# Fitting a helical minibinder to a DUF3888 protein

A protein surface made largely of loops poses an awkward chemical problem. A binder has to cover exposed rings and other nonpolar groups while accommodating the charges and backbone atoms between them. Here the surface belonged to a DUF3888 domain-containing protein from Alkalihalophilus, and the binder was a 65-residue design with three helices. All structures and effects on binding came from computer prediction, and none was measured.

Target sequence: MKRLGMVYICFLLLFLPIQNHVYSKELNLNVDSLELQVQDIMMLQLTDPVSDAVKKYYAKSLKEVPVVYPYEMSVLHIERMDGFRSFRFKVVLDVVPVIGPHIRVGRDRVTLLVTAGETKVISFEHIETFELPPKWAQFKKEE

Starting binder: QDPDVIPFWEWLKDTAAYQEYMEDFHRKLQAANGNEEIKEELQERLDEFVDEQFEKYREYLREQQ

Backbone model:
Amino acid sequence: MKRLGMVYICFLLLFLPIQNHVYSKELNLNVDSLELQVQDIMMLQLTDPVSDAVKKYYAKSLKEVPVVYPYEMSVLHIERMDGFRSFRFKVVLDVVPVIGPHIRVGRDRVTLLVTAGETKVISFEHIETFELPPKWAQFKKEE
Amino acid sequence: QDPDVIPFWEWLKDTAAYQEYMEDFHRKLQAANGNEEIKEELQERLDEFVDEQFEKYREYLREQQ
């Protein structure tokens, strides 16, 4: 193993992360931590099943399918189900789908069951409907 | 629907100005990491941008006459 190369790389990495930490402090933004990366990976994996549930719900009221972005979902609750280190999780998300130029259409609580072989929506609860601005009424189906 | 008149959304979504604005908007929204005050500010600015584009769209429609 090259000790000089490893030391040089470690020095540069230490310098760069320290600088980034200082820049982000006033917004309470997290550094690009392991926790943030894990959260982002999880949300990315959950987006497709959530999008499918959103599509099914909003098809009755909207002419186009709303979009679900990973950063428009947040974790309300996680439960590991079958004891220590089991790989069965119940995940409850707060989800805000959007349409057109990022117009919020609603707020939904989506519960997923996450297992080794499957990630699926087991509950969808519509919490709130946001009225579309008049200039975007074109997205709404006739009542 | 008049096939010669493009709806505002169809006109807007393909413009370079809109695409460039939305790339920056999404980068900032991702960086906000759920901060609601920042998200509301970003949305307000986007609404202002869209209003400005709507005025350009109205002028585009007048030029089609």

In the starting model, the binder's first helix met the target's Pro101, Trp136 and Phe139, and its second lay along Tyr69, Tyr71 and His102. Its third formed salt bridges to the target's Glu72, Arg104 and Lys135. Each variant was made from the best design so far and compared with it.

## A32L

The first swap, A32L, left predicted affinity about the same. Neither alanine nor leucine at this spot in helix 2 kept a steady hold on the target, so the extra nonpolar surface apparently went unused. The binder's Leu46 settled against the target's Pro101, but the starting design stayed in place.

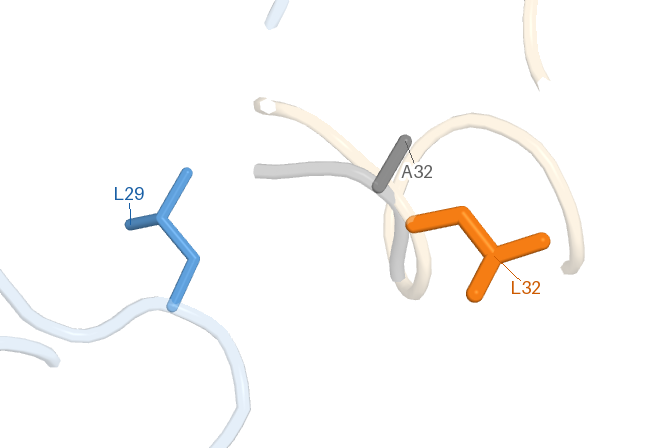
A32L near the target's Leu29, with the old side chain gray, the new one orange and target residues blue. In every panel, a dashed line is a polar contact in that particular model; the text goes by what most predictions agree on, which may be fewer bonds.

## Q30L

Predicted binding was essentially unchanged by Q30L, also in helix 2. Glutamine and leucine both rested against the target's Tyr71, suggesting that glutamine's methylene groups already covered the ring adequately. The swap was dropped.

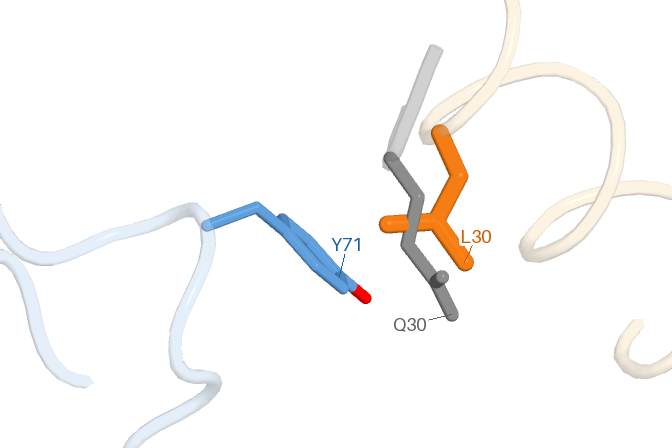
Q30L beside the target's Tyr71.

## F25L and L46Q

Together, F25L and L46Q were predicted to impair binding. In helix 2, Phe25 had leaned on the target's His102, which leucine only grazed. In helix 3, Gln46 replaced a marginal leucine contact, lying against the target's Pro101 and hydrogen bonding to its backbone. Losing the aromatic contact or putting an amide in nonpolar surroundings may have outweighed that gain. Neither swap was kept.

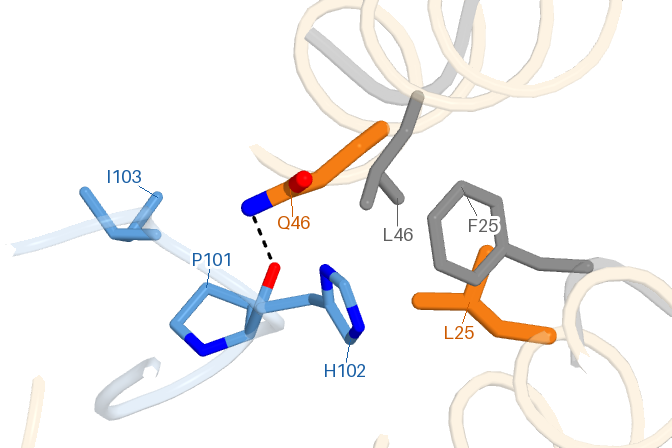
F25L and L46Q with the target's Pro101, His102 and Ile103.

## Q30N and N33D

Combining Q30N with N33D made little difference to predicted affinity. The binder's shorter Asn30 still reached the target's Tyr71, and Asp33, in the loop after helix 2, joined it where asparagine had made no lasting contact. The binder's His26 also gained a hydrogen bond to the target's Tyr69. Despite these additions, the pair was set aside.

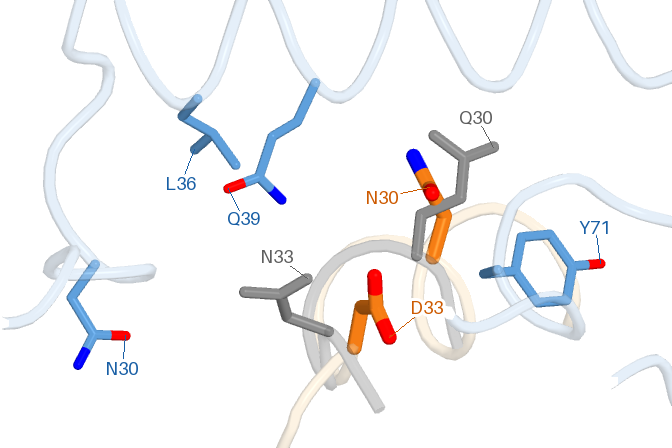
Q30N and N33D with the target's Asn30, Leu36, Gln39 and Tyr71.

## P7A and Y18L

The variant with P7A and Y18L was expected to bind about as well as the starting design. Pro7 in helix 1 had brushed the target's Gln138, and Tyr18 in helix 2 had covered its Pro101. Both contacts disappeared, perhaps offset by the binder's Val5 and Ile6 meeting the target's Trp136 and Gln138, respectively. The swaps were not retained.

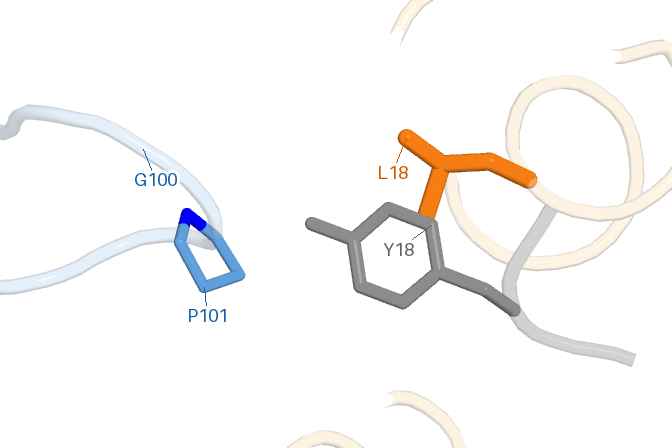
Y18L near the target's Gly100 and Pro101.

## M22A and D51P

Predicted affinity fell sharply with M22A and D51P, and the model could no longer place the binder reliably. Met22 in helix 2 had only skimmed the target's His102, whereas Asp51 had formed a salt bridge with its Lys135. Proline removes that charge and, lacking a backbone NH, could have disrupted helix 3. Alanine might also have left a cavity in the binder. Both were discarded, with their separate effects unknown.

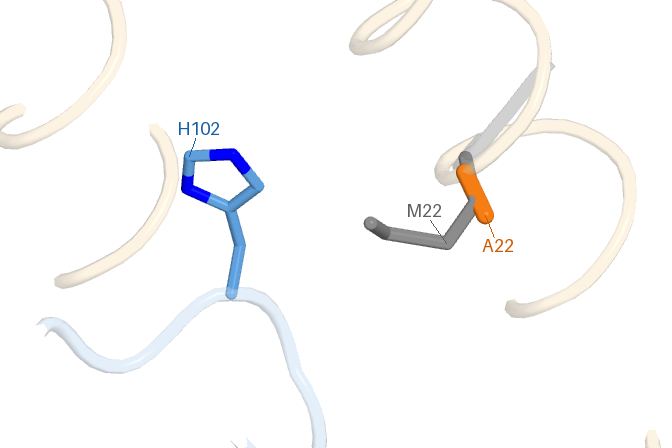
M22A near the target's His102, with the variant overlaid on the earlier design's pose.

## N33D

On its own, N33D had no clear effect on predicted binding. This time the loop aspartate touched the target's Leu29, and the hydrogen bond from the binder's His26 to the target's Tyr69 reappeared. A carboxylate has little to gain from a leucine, which may explain the flat result. Asparagine stayed.

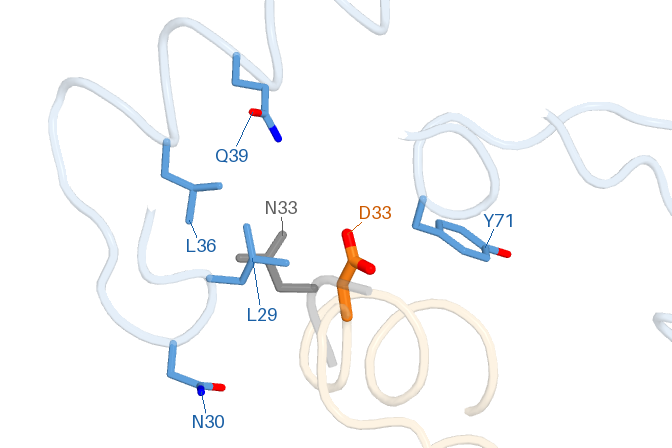
N33D with the target's Leu29, Asn30, Leu36, Gln39 and Tyr71.

## N33L

With N33L, the design was expected to be a stronger binder. Leucine reached the target's Tyr71, giving the ring a nonpolar neighbor where asparagine had been unengaged. Farther away, the binder's Val5 gained contacts with the target's Lys135, Trp136 and Gln138, so some benefit may have come from a shift in overall seating. This became the best design so far.

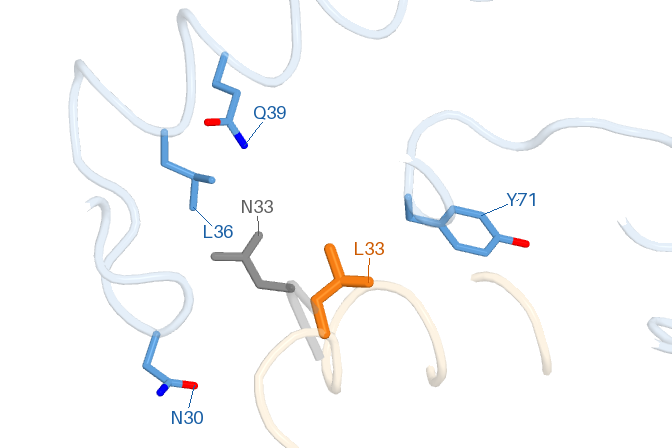
N33L with the target's Asn30, Leu36, Gln39 and Tyr71.

## I6V

Shortening a helix 1 side chain through I6V decreased predicted affinity. Isoleucine had touched the target's Gln138, but valine did not, and the neighboring Val5 also lost its contacts with the target's Lys135, Trp136 and Gln138. A single carbon seemed to help seat this end of the helix, and Ile6 was retained.

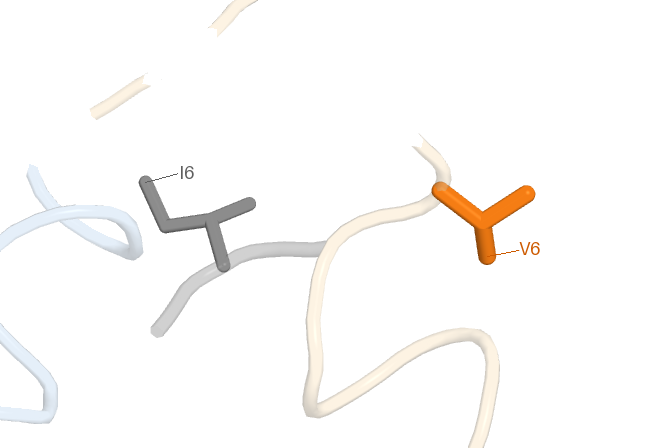
I6V, with the old binder overlaid on the new pose and no target residue close enough to draw.

## L46V

L46V was predicted to impair binding. Leucine had only lightly touched the target's Pro101 and His102, and valine just grazed Pro101. Along helix 3, however, Gln43 lost its hydrogen bond to the target's His102 backbone, and Val50 parted from the target's Trp136. Leucine, which suits helices better than beta-branched valine, may have positioned these neighbors. It stayed.

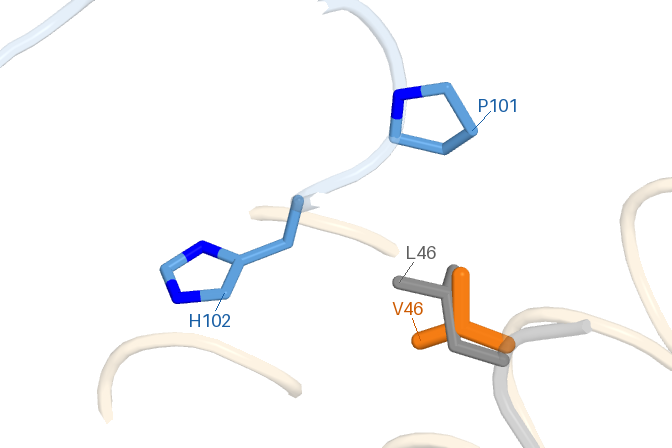
L46V beside the target's Pro101 and His102.

## V5W

The much bulkier side chain introduced by V5W left predicted affinity roughly level. Valine had contacted the target's Lys135, Trp136 and Gln138, with a backbone hydrogen bond to the last. Tryptophan gave up Gln138 and hydrogen bonded to the Lys135 backbone, while the binder's Phe8 lost the target's Trp136. This looked like an even trade, and it was not adopted.

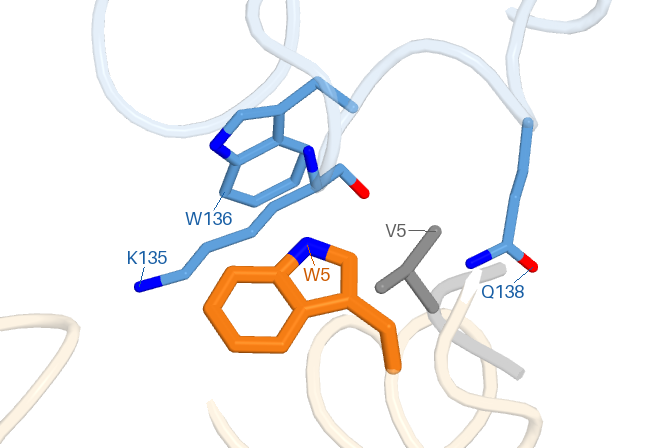
V5W with the target's Lys135, Trp136 and Gln138.

## W9F and L29Q

Predicted affinity increased with W9F and L29Q. In helix 1, Phe9 met the same target residues as tryptophan had: Gly100, Pro101 and Phe139. In helix 2, Gln29 preserved leucine's contact with the target's Tyr71. Elsewhere, the binder's Phe54 gained the target's Lys135, while its Gln30 lost Tyr71. The smaller ring may have fitted better, but the contacts offered no clear explanation and neither swap was tested alone. Both entered the best design so far.

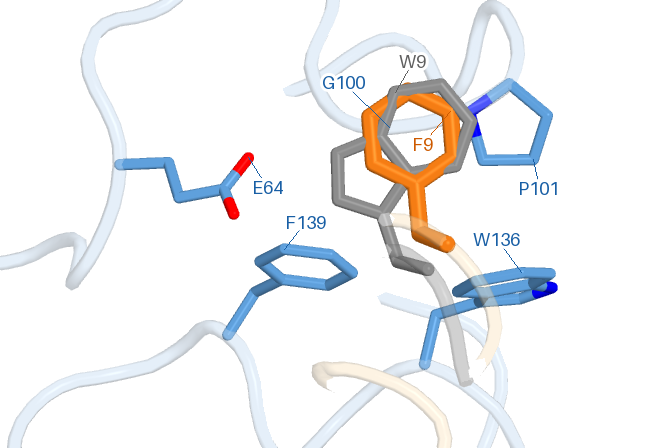
W9F with the target's Glu64, Gly100, Pro101, Trp136 and Phe139.

## F9I

F9I was expected to give a weaker binder. Isoleucine kept the target's Pro101 and Phe139 and added Trp136, but lost Gly100. The binder's Tyr18 and Phe54 also lost their contacts, although its Lys13 formed a salt bridge with the target's Glu64. A flat ring probably lay against the glycine–proline stretch better than a branched chain could, so Phe9 remained.

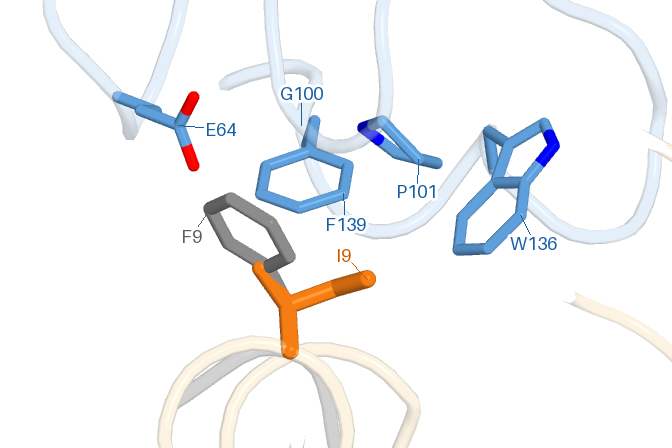
F9I with the target's Glu64, Gly100, Pro101, Trp136 and Phe139.

## K39S

The helix 3 swap K39S lowered predicted affinity. Lysine had made only glancing contact with the target's Tyr71 and Glu72, and serine merely brushed its Arg104. Those contacts explained little, though lysine's salt bridge to Glu72 in the starting model suggested a useful attraction. Lys39 was kept.

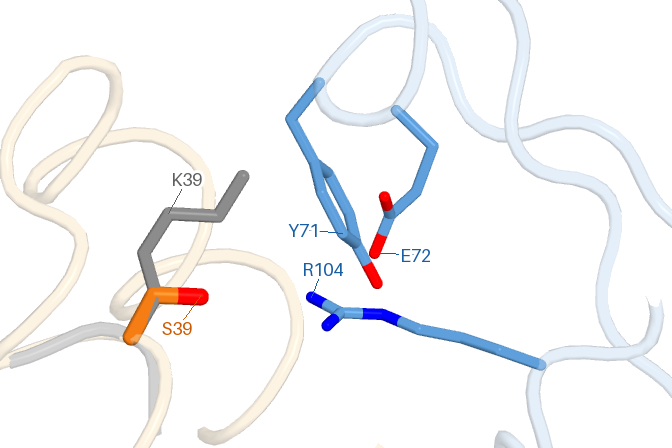
K39S with the target's Tyr71, Glu72 and Arg104.

## I38L

I38L was about neutral for predicted binding. Neither isomer engaged the target from this position in helix 3, and their similar size and hydrophobicity presumably left the binder much as it was. The swap was not carried forward.

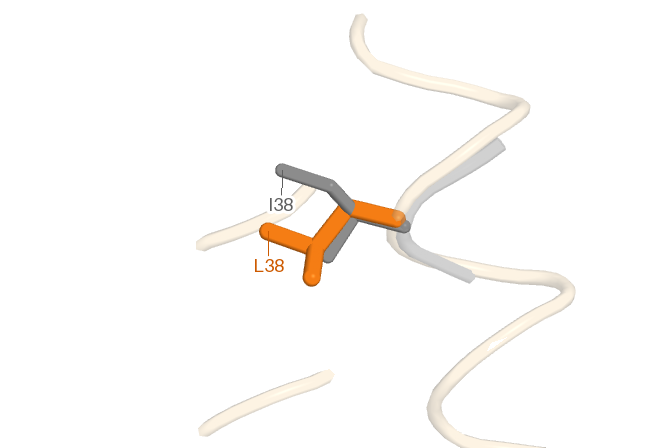
I38L, with no target residue near enough to draw.

## L33N, G34P and F54L

The combination of L33N, G34P and F54L was predicted to improve binding. The restored Asn33 now held the contact with the target's Tyr71, and Pro34 nestled against the target's Leu29, which glycine had hardly reached. In helix 3, Leu54 gave up phenylalanine's contact with the target's Lys135.

Nearby, the binder's Gln30 regained the target's Tyr71, its Lys39 hydrogen bonded to that tyrosine's backbone, and its Glu36 formed a salt bridge with the target's Arg104. Proline may have stiffened the loop in a useful shape, making Leu33 dispensable, but no variant isolated that effect. All three swaps passed into the best design so far.

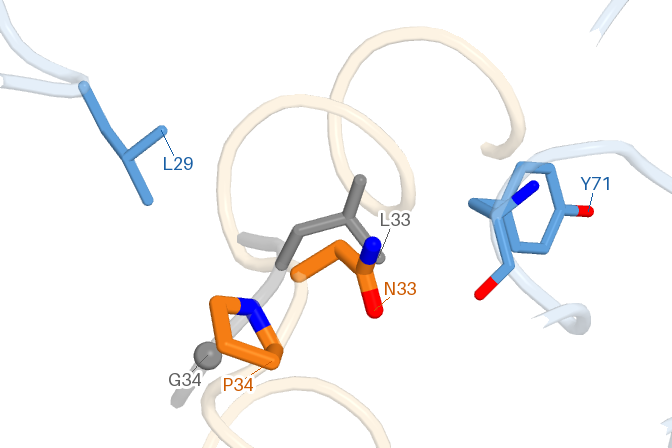
L33N and G34P with the target's Leu29 and Tyr71.

## F9L, H26I and N33M

A weaker binder was predicted from F9L, H26I and N33M. Like isoleucine before it, Leu9 exchanged the target's Gly100 for Trp136, and the binder's Tyr18 again left the target's Pro101. Ile26 in helix 2 kept the target's Tyr69 but lost histidine's contact and hydrogen bond with Tyr71, while Met33 still touched that ring. The changes at either 9 or 26 could have been responsible, and the set was rejected.

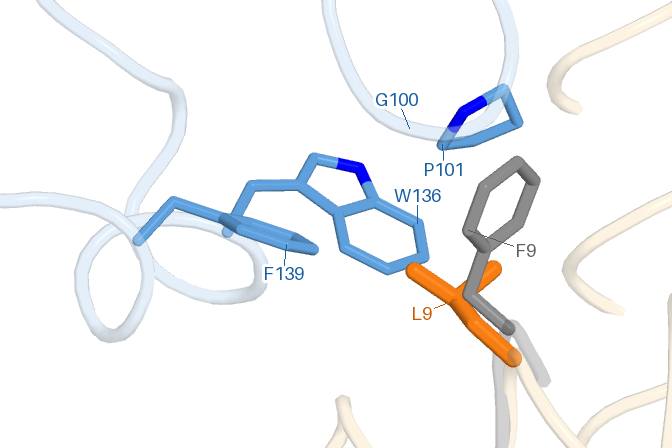
F9L with the target's Gly100, Pro101, Trp136 and Phe139.

## F8Y, F25M and E36K

Predicted affinity decreased with F8Y, F25M and E36K. Tyr8 and Met25 preserved the phenylalanines' contacts with the target's Trp136 and His102, respectively. Lys36 in helix 3 lost glutamate's salt bridge to the target's Arg104, which paired with the binder's Glu40 instead. Reversing a charge near arginine was a plausible cause, although poorer aromatic packing could have contributed. None was kept.

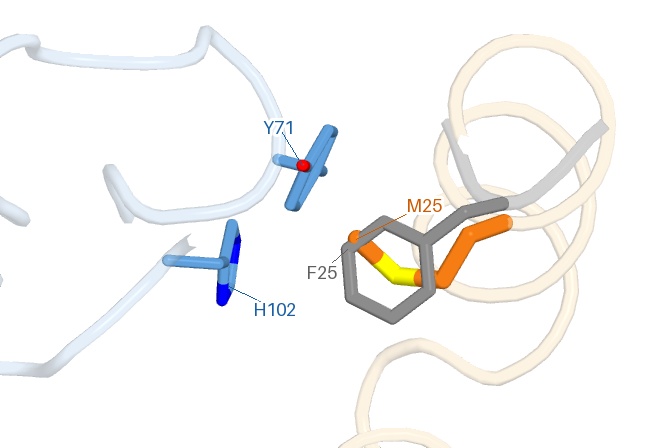
F25M with the target's Tyr71 and His102.

## What this target wants from a binder

The best design overall differed from the start by W9F, L29Q, G34P and F54L, with position 33 back at asparagine. It was expected to be a far stronger binder, and its interface was modelled with confidence.

Final binder: QDPDVIPFFEWLKDTAAYQEYMEDFHRKQQAANPNEEIKEELQERLDEFVDEQLEKYREYLREQQ

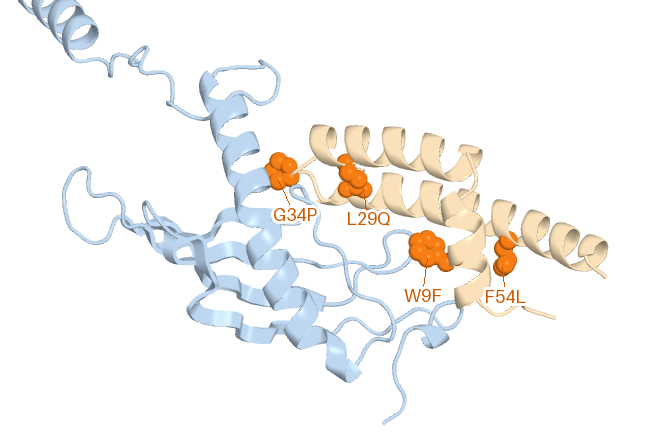
The whole final complex, with the target pale blue, the binder pale orange and the side chains that differ from the start as orange spheres.

The predictions favored nonpolar coverage of the target's Pro101, Trp136 and Phe139 by the binder's Val5, Ile6, Phe8, Phe9 and Val50. The clearest preferences were for an aromatic ring over isoleucine at 9, and for isoleucine at 6 and leucine at 46 over valine.

Around the target's Tyr71, polar side chains served well in the final model, with the binder's His26 hydrogen bonding and its Gln29, Gln30 and Asn33 lining the ring, while Pro34 met the target's Leu29. The binder's Phe25 and Gln43 engaged the target's His102, and its Glu36, Lys39 and Asp51 complemented the target's Arg104, Glu72 and Lys135, respectively.

The predictions argued against shortening the side chains at binder positions 6, 39 and 46. Less certainly, since these swaps came in groups, they also disfavored losing the rings at 25 and 26, reversing the charge at 36, or putting proline at 51 within helix 3.